# Shaping a minibinder for a Haemophilus dithiol-disulfide isomerase

The target is a dithiol-disulfide isomerase from Haemophilus.

Target sequence: MSKTEILFSNNWNVRVSDPGEEGNVNHFFETVYLTLEAKIENGKAAYEFVRKVEDDVKVQRQFTDLDELFEFLGQYLSPVALGNVGVKIGQLNLT

Starting minibinder: MRRYFILRFGNGDVFHLDEETIKRFRRYDRRLKRLLKLAAEIYNAVKDDPDFTPSDLEALRNFFAALFQSNFSEEELEVVIEE

Predicted structure:
Amino acid sequence: MSKTEILFSNNWNVRVSDPGEEGNVNHFFETVYLTLEAKIENGKAAYEFVRKVEDDVKVQRQFTDLDELFEFLGQYLSPVALGNVGVKIGQLNLT
Amino acid sequence: MRRYFILRFGNGDVFHLDEETIKRFRRYDRRLKRLLKLAAEIYNAVKDDPDFTPSDLEALRNFFAALFQSNFSEEELEVVIEE
């Protein structure tokens, strides 16, 4: 018996500039997605972090150790976001 | 009223999870120092958020307990909230 909990999910648009004809620059937007999920089975969790740009997965990492997870998350998340993730993990009531 | 997370080990050692305490660490295990620093940074980031509830505080205590116990699995330890 397992379940998945979303610990963090956000997306935003990034403006991308490409060279245009005769010195013009073309602009368009790409969407960046950042997600962290916990898969819970028998009171234990495994964590998966995914960063995508549109449909292209740029980062995919899995963790079972909270120390390793949070050391990694520090590269991507603000301290407030880390705190919110910590709160959500505390709510999972793991053994 | 000010609240503190305190880490208690079964051998009697007590550490306060606050930013000033972490700056004074010189003689302790690097792993313990790093975890205390992480916990303090997280707590200081969220403690003044108007959306941070007493229920969130208890959840954060559970998180800290999981974090420290997994790194000190053979130790008797406890994370508590004191005023």

Every structure and verdict here comes from computed predictions of the interface, not from measured affinities.

## The surface around target Phe70 and Val87

The first mutant is L38N+I42L+F63V. In the starting binder, Leu38 and Ile42 on helix 2 touch target Phe70, with Ile42 also reaching target Leu82. Phe63 on helix 3 nestles among target Leu66, Phe70, Gly86 and Ile89. The mutant is predicted to bind far worse, so the starting design remains the current lead. No reliable complex emerges, plausibly because a polar asparagine and a smaller valine erode the same hydrophobic cluster.

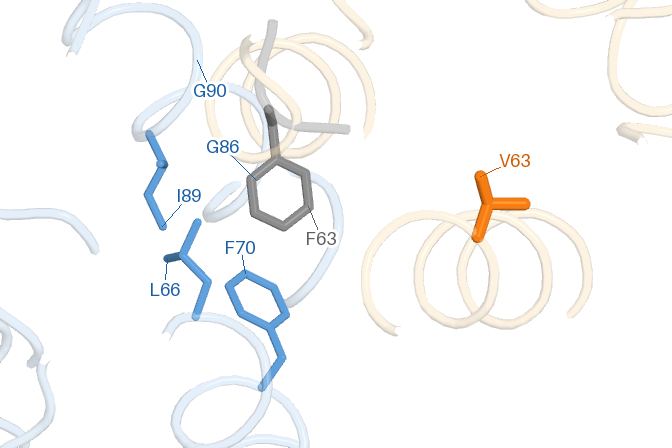
F63V overlaid on the starting pose, with the old side chain gray, the new one orange, and target Leu66, Phe70, Gly86, Ile89 and Gly90 blue. The close-ups each come from a single predicted structure, whose polar contacts are dashed; the description keeps to bonds found in a majority of the models.

V46F+F52M+D56K+L60Y replaces Val46, which meets target Gly83, and three residues around target Val87: Asp56, Leu60 and, more loosely, loop residue Phe52. These swaps are expected to reduce affinity sharply. Lys56 still touches target Val87 and Tyr60 hydrogen-bonds to the backbone of target Gly83, but Phe46 and Met52 find no steady partner and the binder shifts. The added rings may be too bulky for such closely spaced helices.

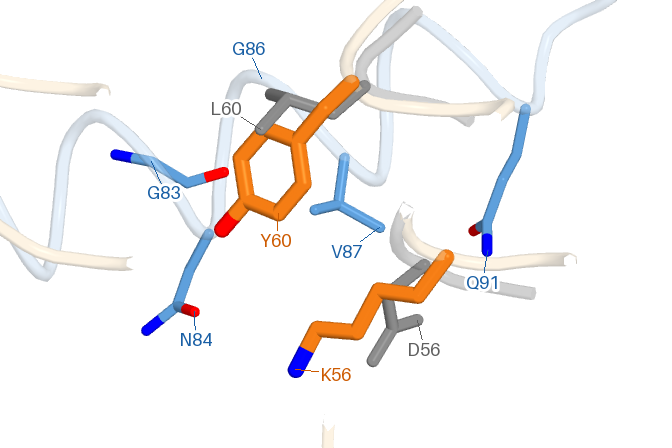
L60Y and D56K beside target Gly83, Asn84, Gly86, Val87 and Gln91.

Next comes L35M+A59G+A66L+N71K. Leu35 rests on target Asp67 and Ala59 on target Val87 and Gly90, while Ala66 and Asn71 graze target Leu66 and Asp67, respectively. Predicted binding is about the same, and the swaps are not kept. The new leucine reaches target Leu94 and binder Asn62 gains a hydrogen bond, but binder positions 46, 59 and 71 loosen their contacts. Gains and losses may cancel.

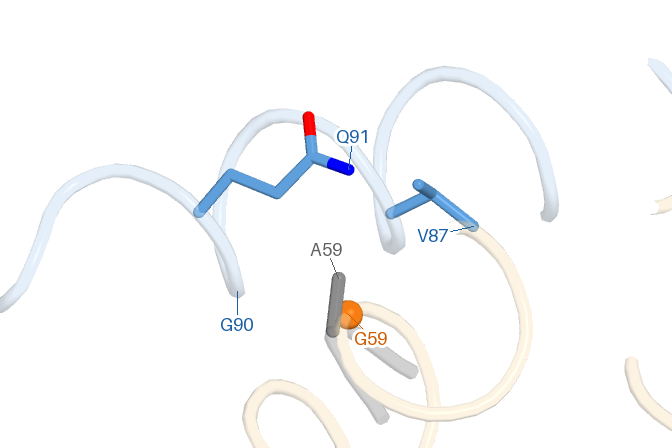
A59G opposite target Val87, Gly90 and Gln91.

I42W+A59W+F63G+L67V revisits Ile42 and Phe63 at target Phe70 and Ala59 at target Val87, and adds Leu67, which lies against target Leu66 and Asp67. Much worse binding is predicted, with no dependable placement of the binder. Glycine probably leaves a cavity where the ring sat, while the tryptophans may crowd their surroundings.

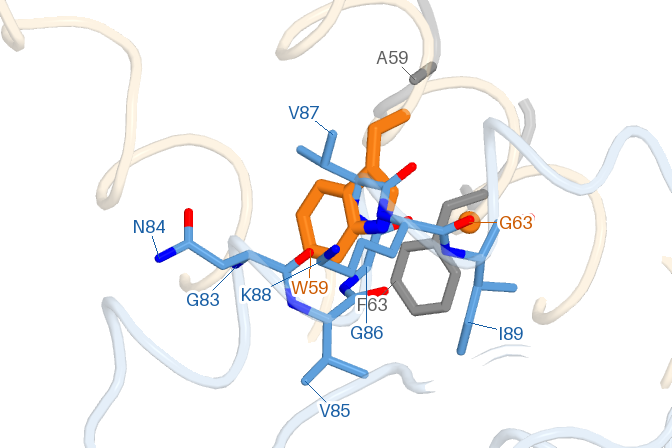
F63G and A59W overlaid on the starting pose, along target Gly83 through Ile89.

## The end of helix 3 and its neighbours

In R34A+N62L+A66W+L67R, the original Arg34 has no steady partner, Asn62 touches target Gly90, and Ala66 and Leu67 sit by target Leu66. This mutant is predicted to bind far worse, and its contacts cannot be assigned. Although target Asp67 is nearby, arginine may be a poor substitute for a side chain that also covers a leucine.

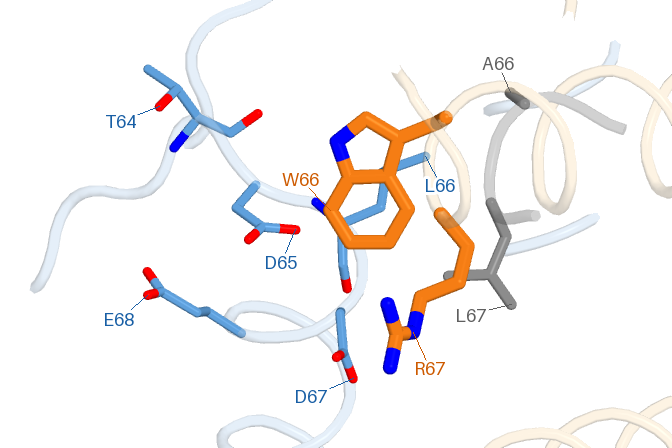
L67R and A66W overlaid on the starting pose, near target Thr64 through Glu68.

L35M+L67M+S70Q changes two leucines that touch target Asp67, along with Ser70, which makes no lasting contact. The combination is expected to enhance affinity and becomes the current lead. Both methionines preserve the leucines' contacts, while Gln70 leans on target Leu66 and hydrogen-bonds to the backbone of target Thr64 and Leu66. Elsewhere, binder Arg31 gains a salt bridge to target Glu68 and binder Leu60 meets target Gly86, though binder Val46 loosens. Glutamine's longer reach is a likely explanation, but no mutant tests it alone.

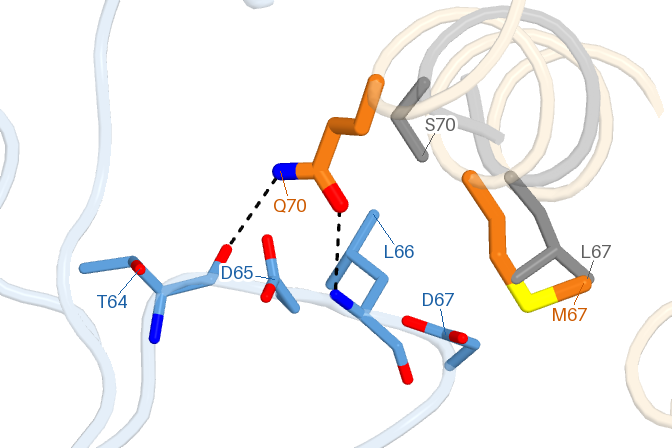
L67M and S70Q with target Thr64, Asp65, Leu66 and Asp67.

From this lead, D56L+F63H+M67L alters Asp56 at target Val87, Phe63 in the hydrophobic cluster, and Met67 at target Leu66 and Asp67. The swaps are expected to reduce affinity greatly, and no trustworthy pose results. Since the starting design accommodates Leu67, suspicion falls more on the polar histidine or the loss of Asp56.

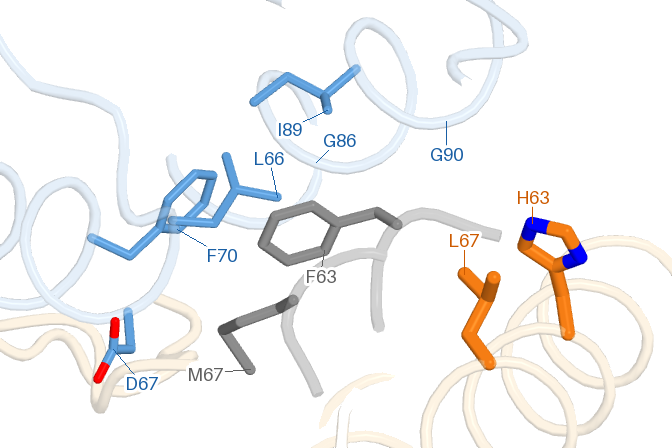
F63H and M67L overlaid on the lead's pose, with target Leu66, Asp67, Phe70 and Ile89.

I42Y+D49W+Q70L involves Ile42, against target Phe70 and Leu82; loop residue Asp49, brushing target Val80; and Gln70, bonded to the target backbone. Predicted binding is far worse, leaving the arrangement uncertain. A leucine side chain cannot make glutamine's hydrogen bonds, and tyrosine may overfill the isoleucine's space.

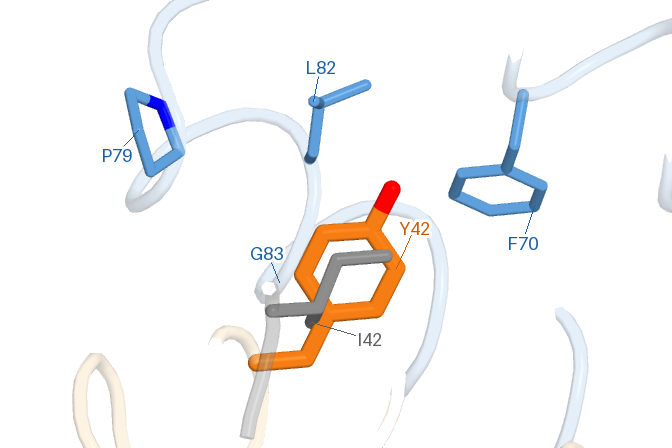
I42Y among target Phe70, Pro79, Leu82 and Gly83.

## The acidic patch and the nonpolar centre

R31E+L38A+A45E runs along helix 2. Arg31 forms salt bridges with target Asp65, Asp67 and Glu68, while Leu38 meets target Phe70 and Ala45 fits against target Pro79 and Val80. The mutant is predicted to bind much worse and finds no convincing position. One glutamate would face like charges and the other a nonpolar patch, both probably unfavorable.

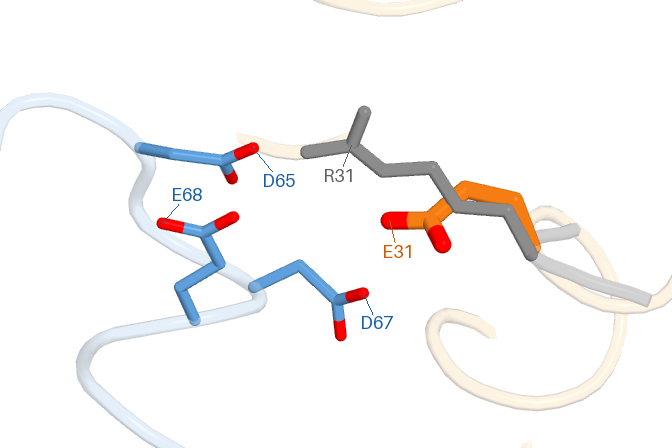
R31E facing target Asp65, Asp67 and Glu68.

On helix 3, A59F+L60K+Q70E+N71K replaces Ala59 and Leu60 at target Val87, the backbone-binding Gln70, and Asn71, which skims target Asp67. A large reduction in affinity is expected, and the modelled complex is unreliable. Lys60 may bury a charge, and Glu70 lacks the amide that lets glutamine donate a hydrogen bond.

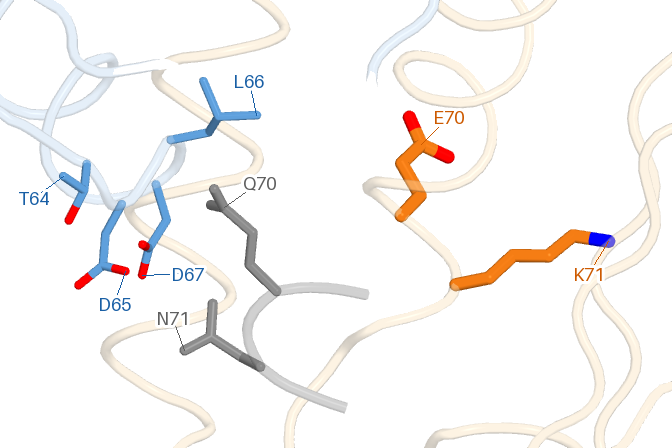
Q70E and N71K overlaid on the lead's pose, beside target Thr64 through Asp67.

L38A+F52M+D56R+L60S changes Leu38, a partner of target Phe70, and the trio around target Val87: Phe52, Asp56 and Leu60. It is predicted to bind far worse, without a settled pose. Shortening both leucines probably removes hydrophobic support from each contacting helix.

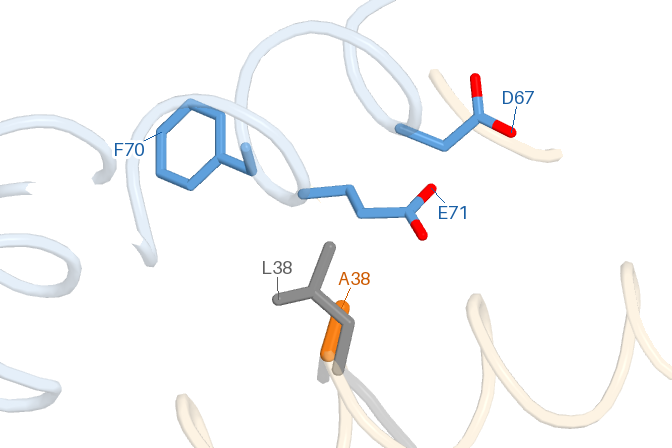
L38A overlaid on the lead's pose, near target Asp67, Phe70 and Glu71.

With R31L+M35G+F63L, the residues replaced are the salt-bridging Arg31, Met35 against target Asp67, and Phe63 against target Phe70 and its neighbours. Expected affinity drops steeply, and no contacts can be trusted. Leucine keeps position 63 hydrophobic but may not fill it, though the lost charge and a helix-weakening glycine could matter as much.

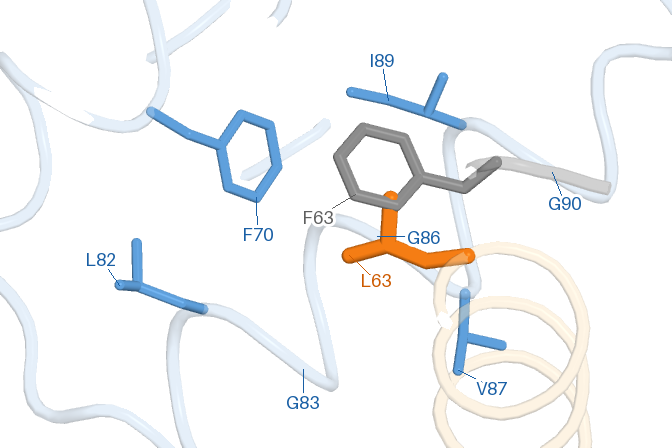
F63L overlaid on the lead's pose, with target Phe70, Leu82, Gly86 and Ile89.

The next mutant is R34A+V46Y+D56R+F63W. In the current lead, Arg34 pairs with target Asp67 and Glu71, and Val46 grazes target Val80 and Gly83. Binder Asp56 and Phe63 keep their places at target Val87 and Phe70. Binding is predicted to be far worse, with no clear docking geometry. Tryptophan may exceed the central space, and alanine cannot replace the salt bridges.

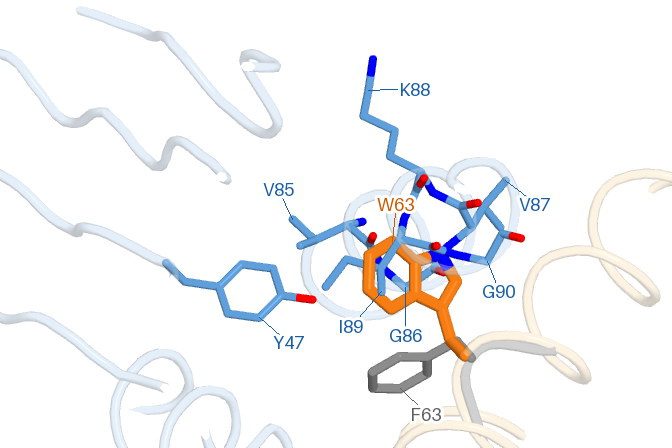
F63W overlaid on the lead's pose, near target Tyr47 and Val85 through Gly90.

D56R+F63Y+A66V+N71L again changes Asp56 at target Val87 and the central Phe63, plus Ala66 and Asn71, light contacts of target Leu66 and Asp67. This set is expected to reduce affinity substantially. Yet Tyr63 retains the ring's partners, Arg56 hydrogen-bonds to target Asn84, and Val66 meets target Leu66 and Leu94. The contacts do not explain the result, though burying tyrosine's hydroxyl could carry a cost.

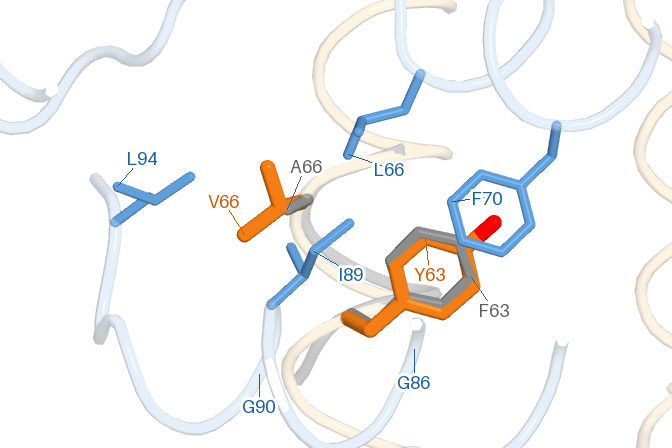
F63Y and A66V with target Leu66, Phe70, Gly86, Ile89 and Leu94.

## The rim of the interface

In M35F+E41V+N62S+A66T, the old Met35 touches target Asp67 and Asn62 touches target Gly90, while Glu41 and Ala66 only brush target Pro79 and Leu66. The mutant is predicted to bind far worse. Val41 and Thr66 sit more snugly and binder Met67 reaches target Phe70, but Phe35 disengages and Ser62 scarcely reaches its partner. Those losses may outweigh the gains.

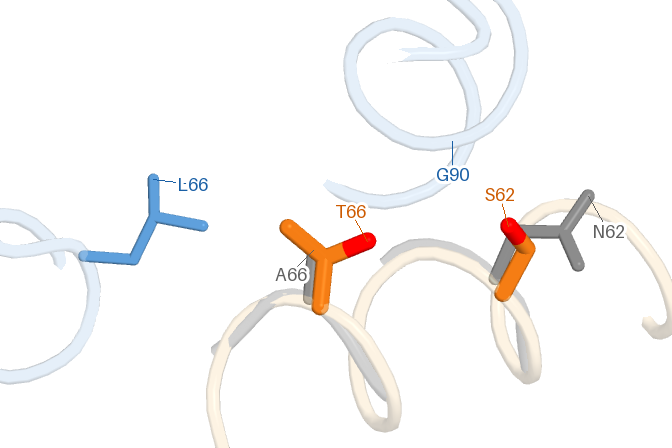
N62S and A66T beside target Leu66 and Gly90.

R3P+E41Y+A65T+A66L changes Glu41 and Ala66, with their faint contacts at target Pro79 and Leu66, and Arg3 and Ala65, which have no steady ones. Better binding is predicted, and all four swaps pass into the current lead. Tyr41 lies against target Pro79 and Leu82, and binder Leu66 against target Leu66 and Leu94. Pro3 and Thr65 stay unengaged, while binder Arg31, Arg34 and Ile42 give up some contact. Wider hydrophobic coverage probably helps, although A66L also appeared in a neutral mutant and cannot take the credit alone.

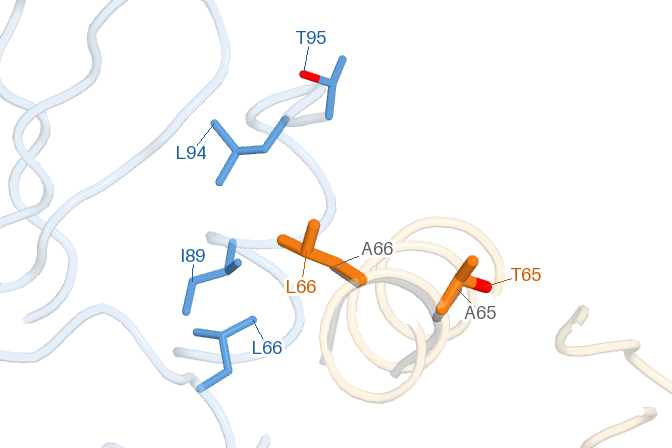
A66L and A65T with target Leu66, Ile89, Leu94 and Thr95.

V14E+N44D+N62Q replaces Val14 and Asn44, neither in steady contact, and Asn62, which now hydrogen-bonds to the backbone of target Gly90. Expected affinity is essentially unchanged, so the current lead stays. Gln62 touches the same glycine without the bond, suggesting that this bond contributes little.

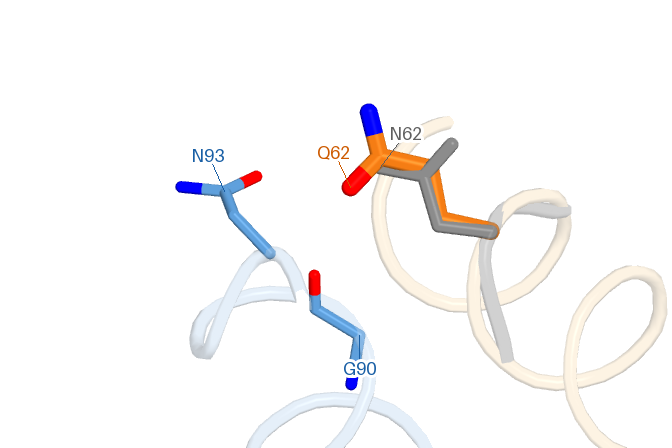
N62Q near target Gly90 and Asn93.

Y41E+A45L+N62D+F63Y alters Tyr41 and Ala45 around target Pro79, Asn62 at target Gly90, and Phe63 at the centre. It is predicted to bind much worse, and no credible complex forms. Glutamate probably sacrifices the ring's coverage, while Tyr63 again brings a hydroxyl toward nonpolar surroundings.

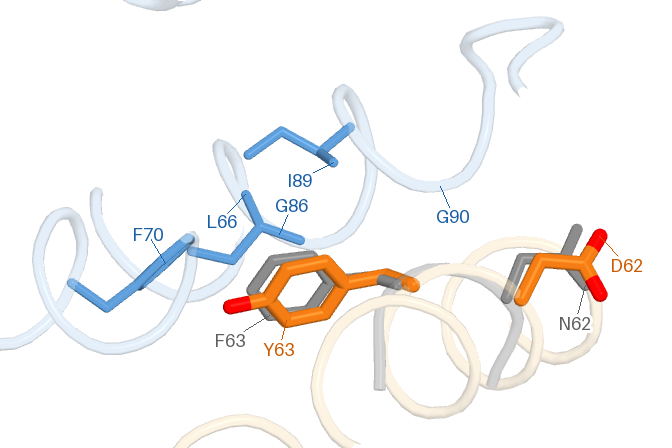
F63Y and N62D with target Leu66, Phe70, Gly86, Ile89 and Gly90.

R31W+D49E+D56G+Q70A replaces Arg31, paired with target Asp65 and Asp67; Asp49, near target Val80; Asp56, on target Val87; and the backbone-binding Gln70. The swaps are expected to reduce affinity and are not kept. Trp31 hydrogen-bonds to target Asp67, Glu49 meets target Val80, and some packing appears elsewhere. However, Ala70 disengages, Gly56 hardly makes contact, and binder Arg34 loses its bridge to target Asp67. The new contacts apparently cannot repay the lost salt bridges and backbone bonds.

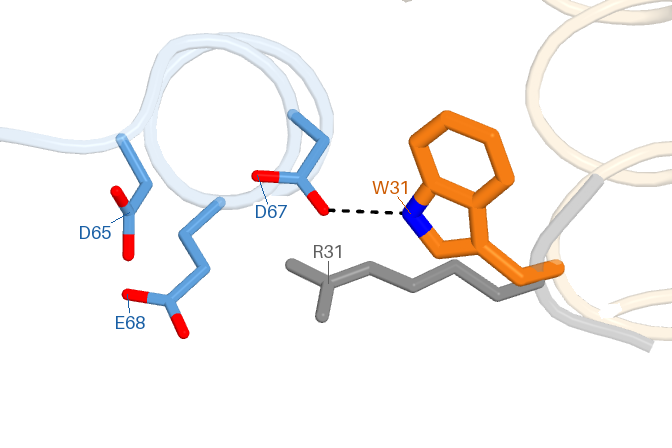
R31W beside target Asp65, Asp67 and Glu68.

## The interface as a whole

The best design carries R3P+L35M+E41Y+A65T+A66L+L67M+S70Q and is predicted to bind far better than the start, with a confidently modelled interface.

Final sequence: MRPYFILRFGNGDVFHLDEETIKRFRRYDRRLKRMLKLAAYIYNAVKDDPDFTPSDLEALRNFFTLMFQQNFSEEELEVVIEE

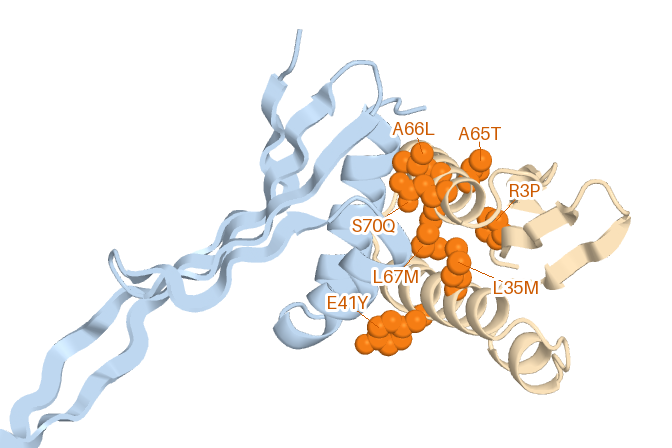
The final complex, with the target pale blue, the binder pale orange, and side chains that differ from the start as orange spheres.

The predictions favor a hydrophobic centre, with binder Phe63, Leu38 and Ile42 gathered around target Phe70. Every mutant replacing Phe63 fares far worse, though always alongside other swaps. Small Ala45 and Ala59, together with Val46, Asp56 and Leu60, fit along the target helix from Pro79 to Gly90.

Around that centre, the predictions favor reach: an aromatic Tyr41 over target Pro79 and Leu82, a leucine at binder position 66 toward target Leu94, and the Gln70 amide against the backbone of target Thr64 and Leu66. Methionine or leucine suits binder positions 35 and 67, while Arg31 and Arg34 complement target Asp65, Asp67 and Glu71.

They disfavor combinations that shrink the central side chains or make them polar, force large rings into close helix contacts, or point acidic residues at the target's acidic patch.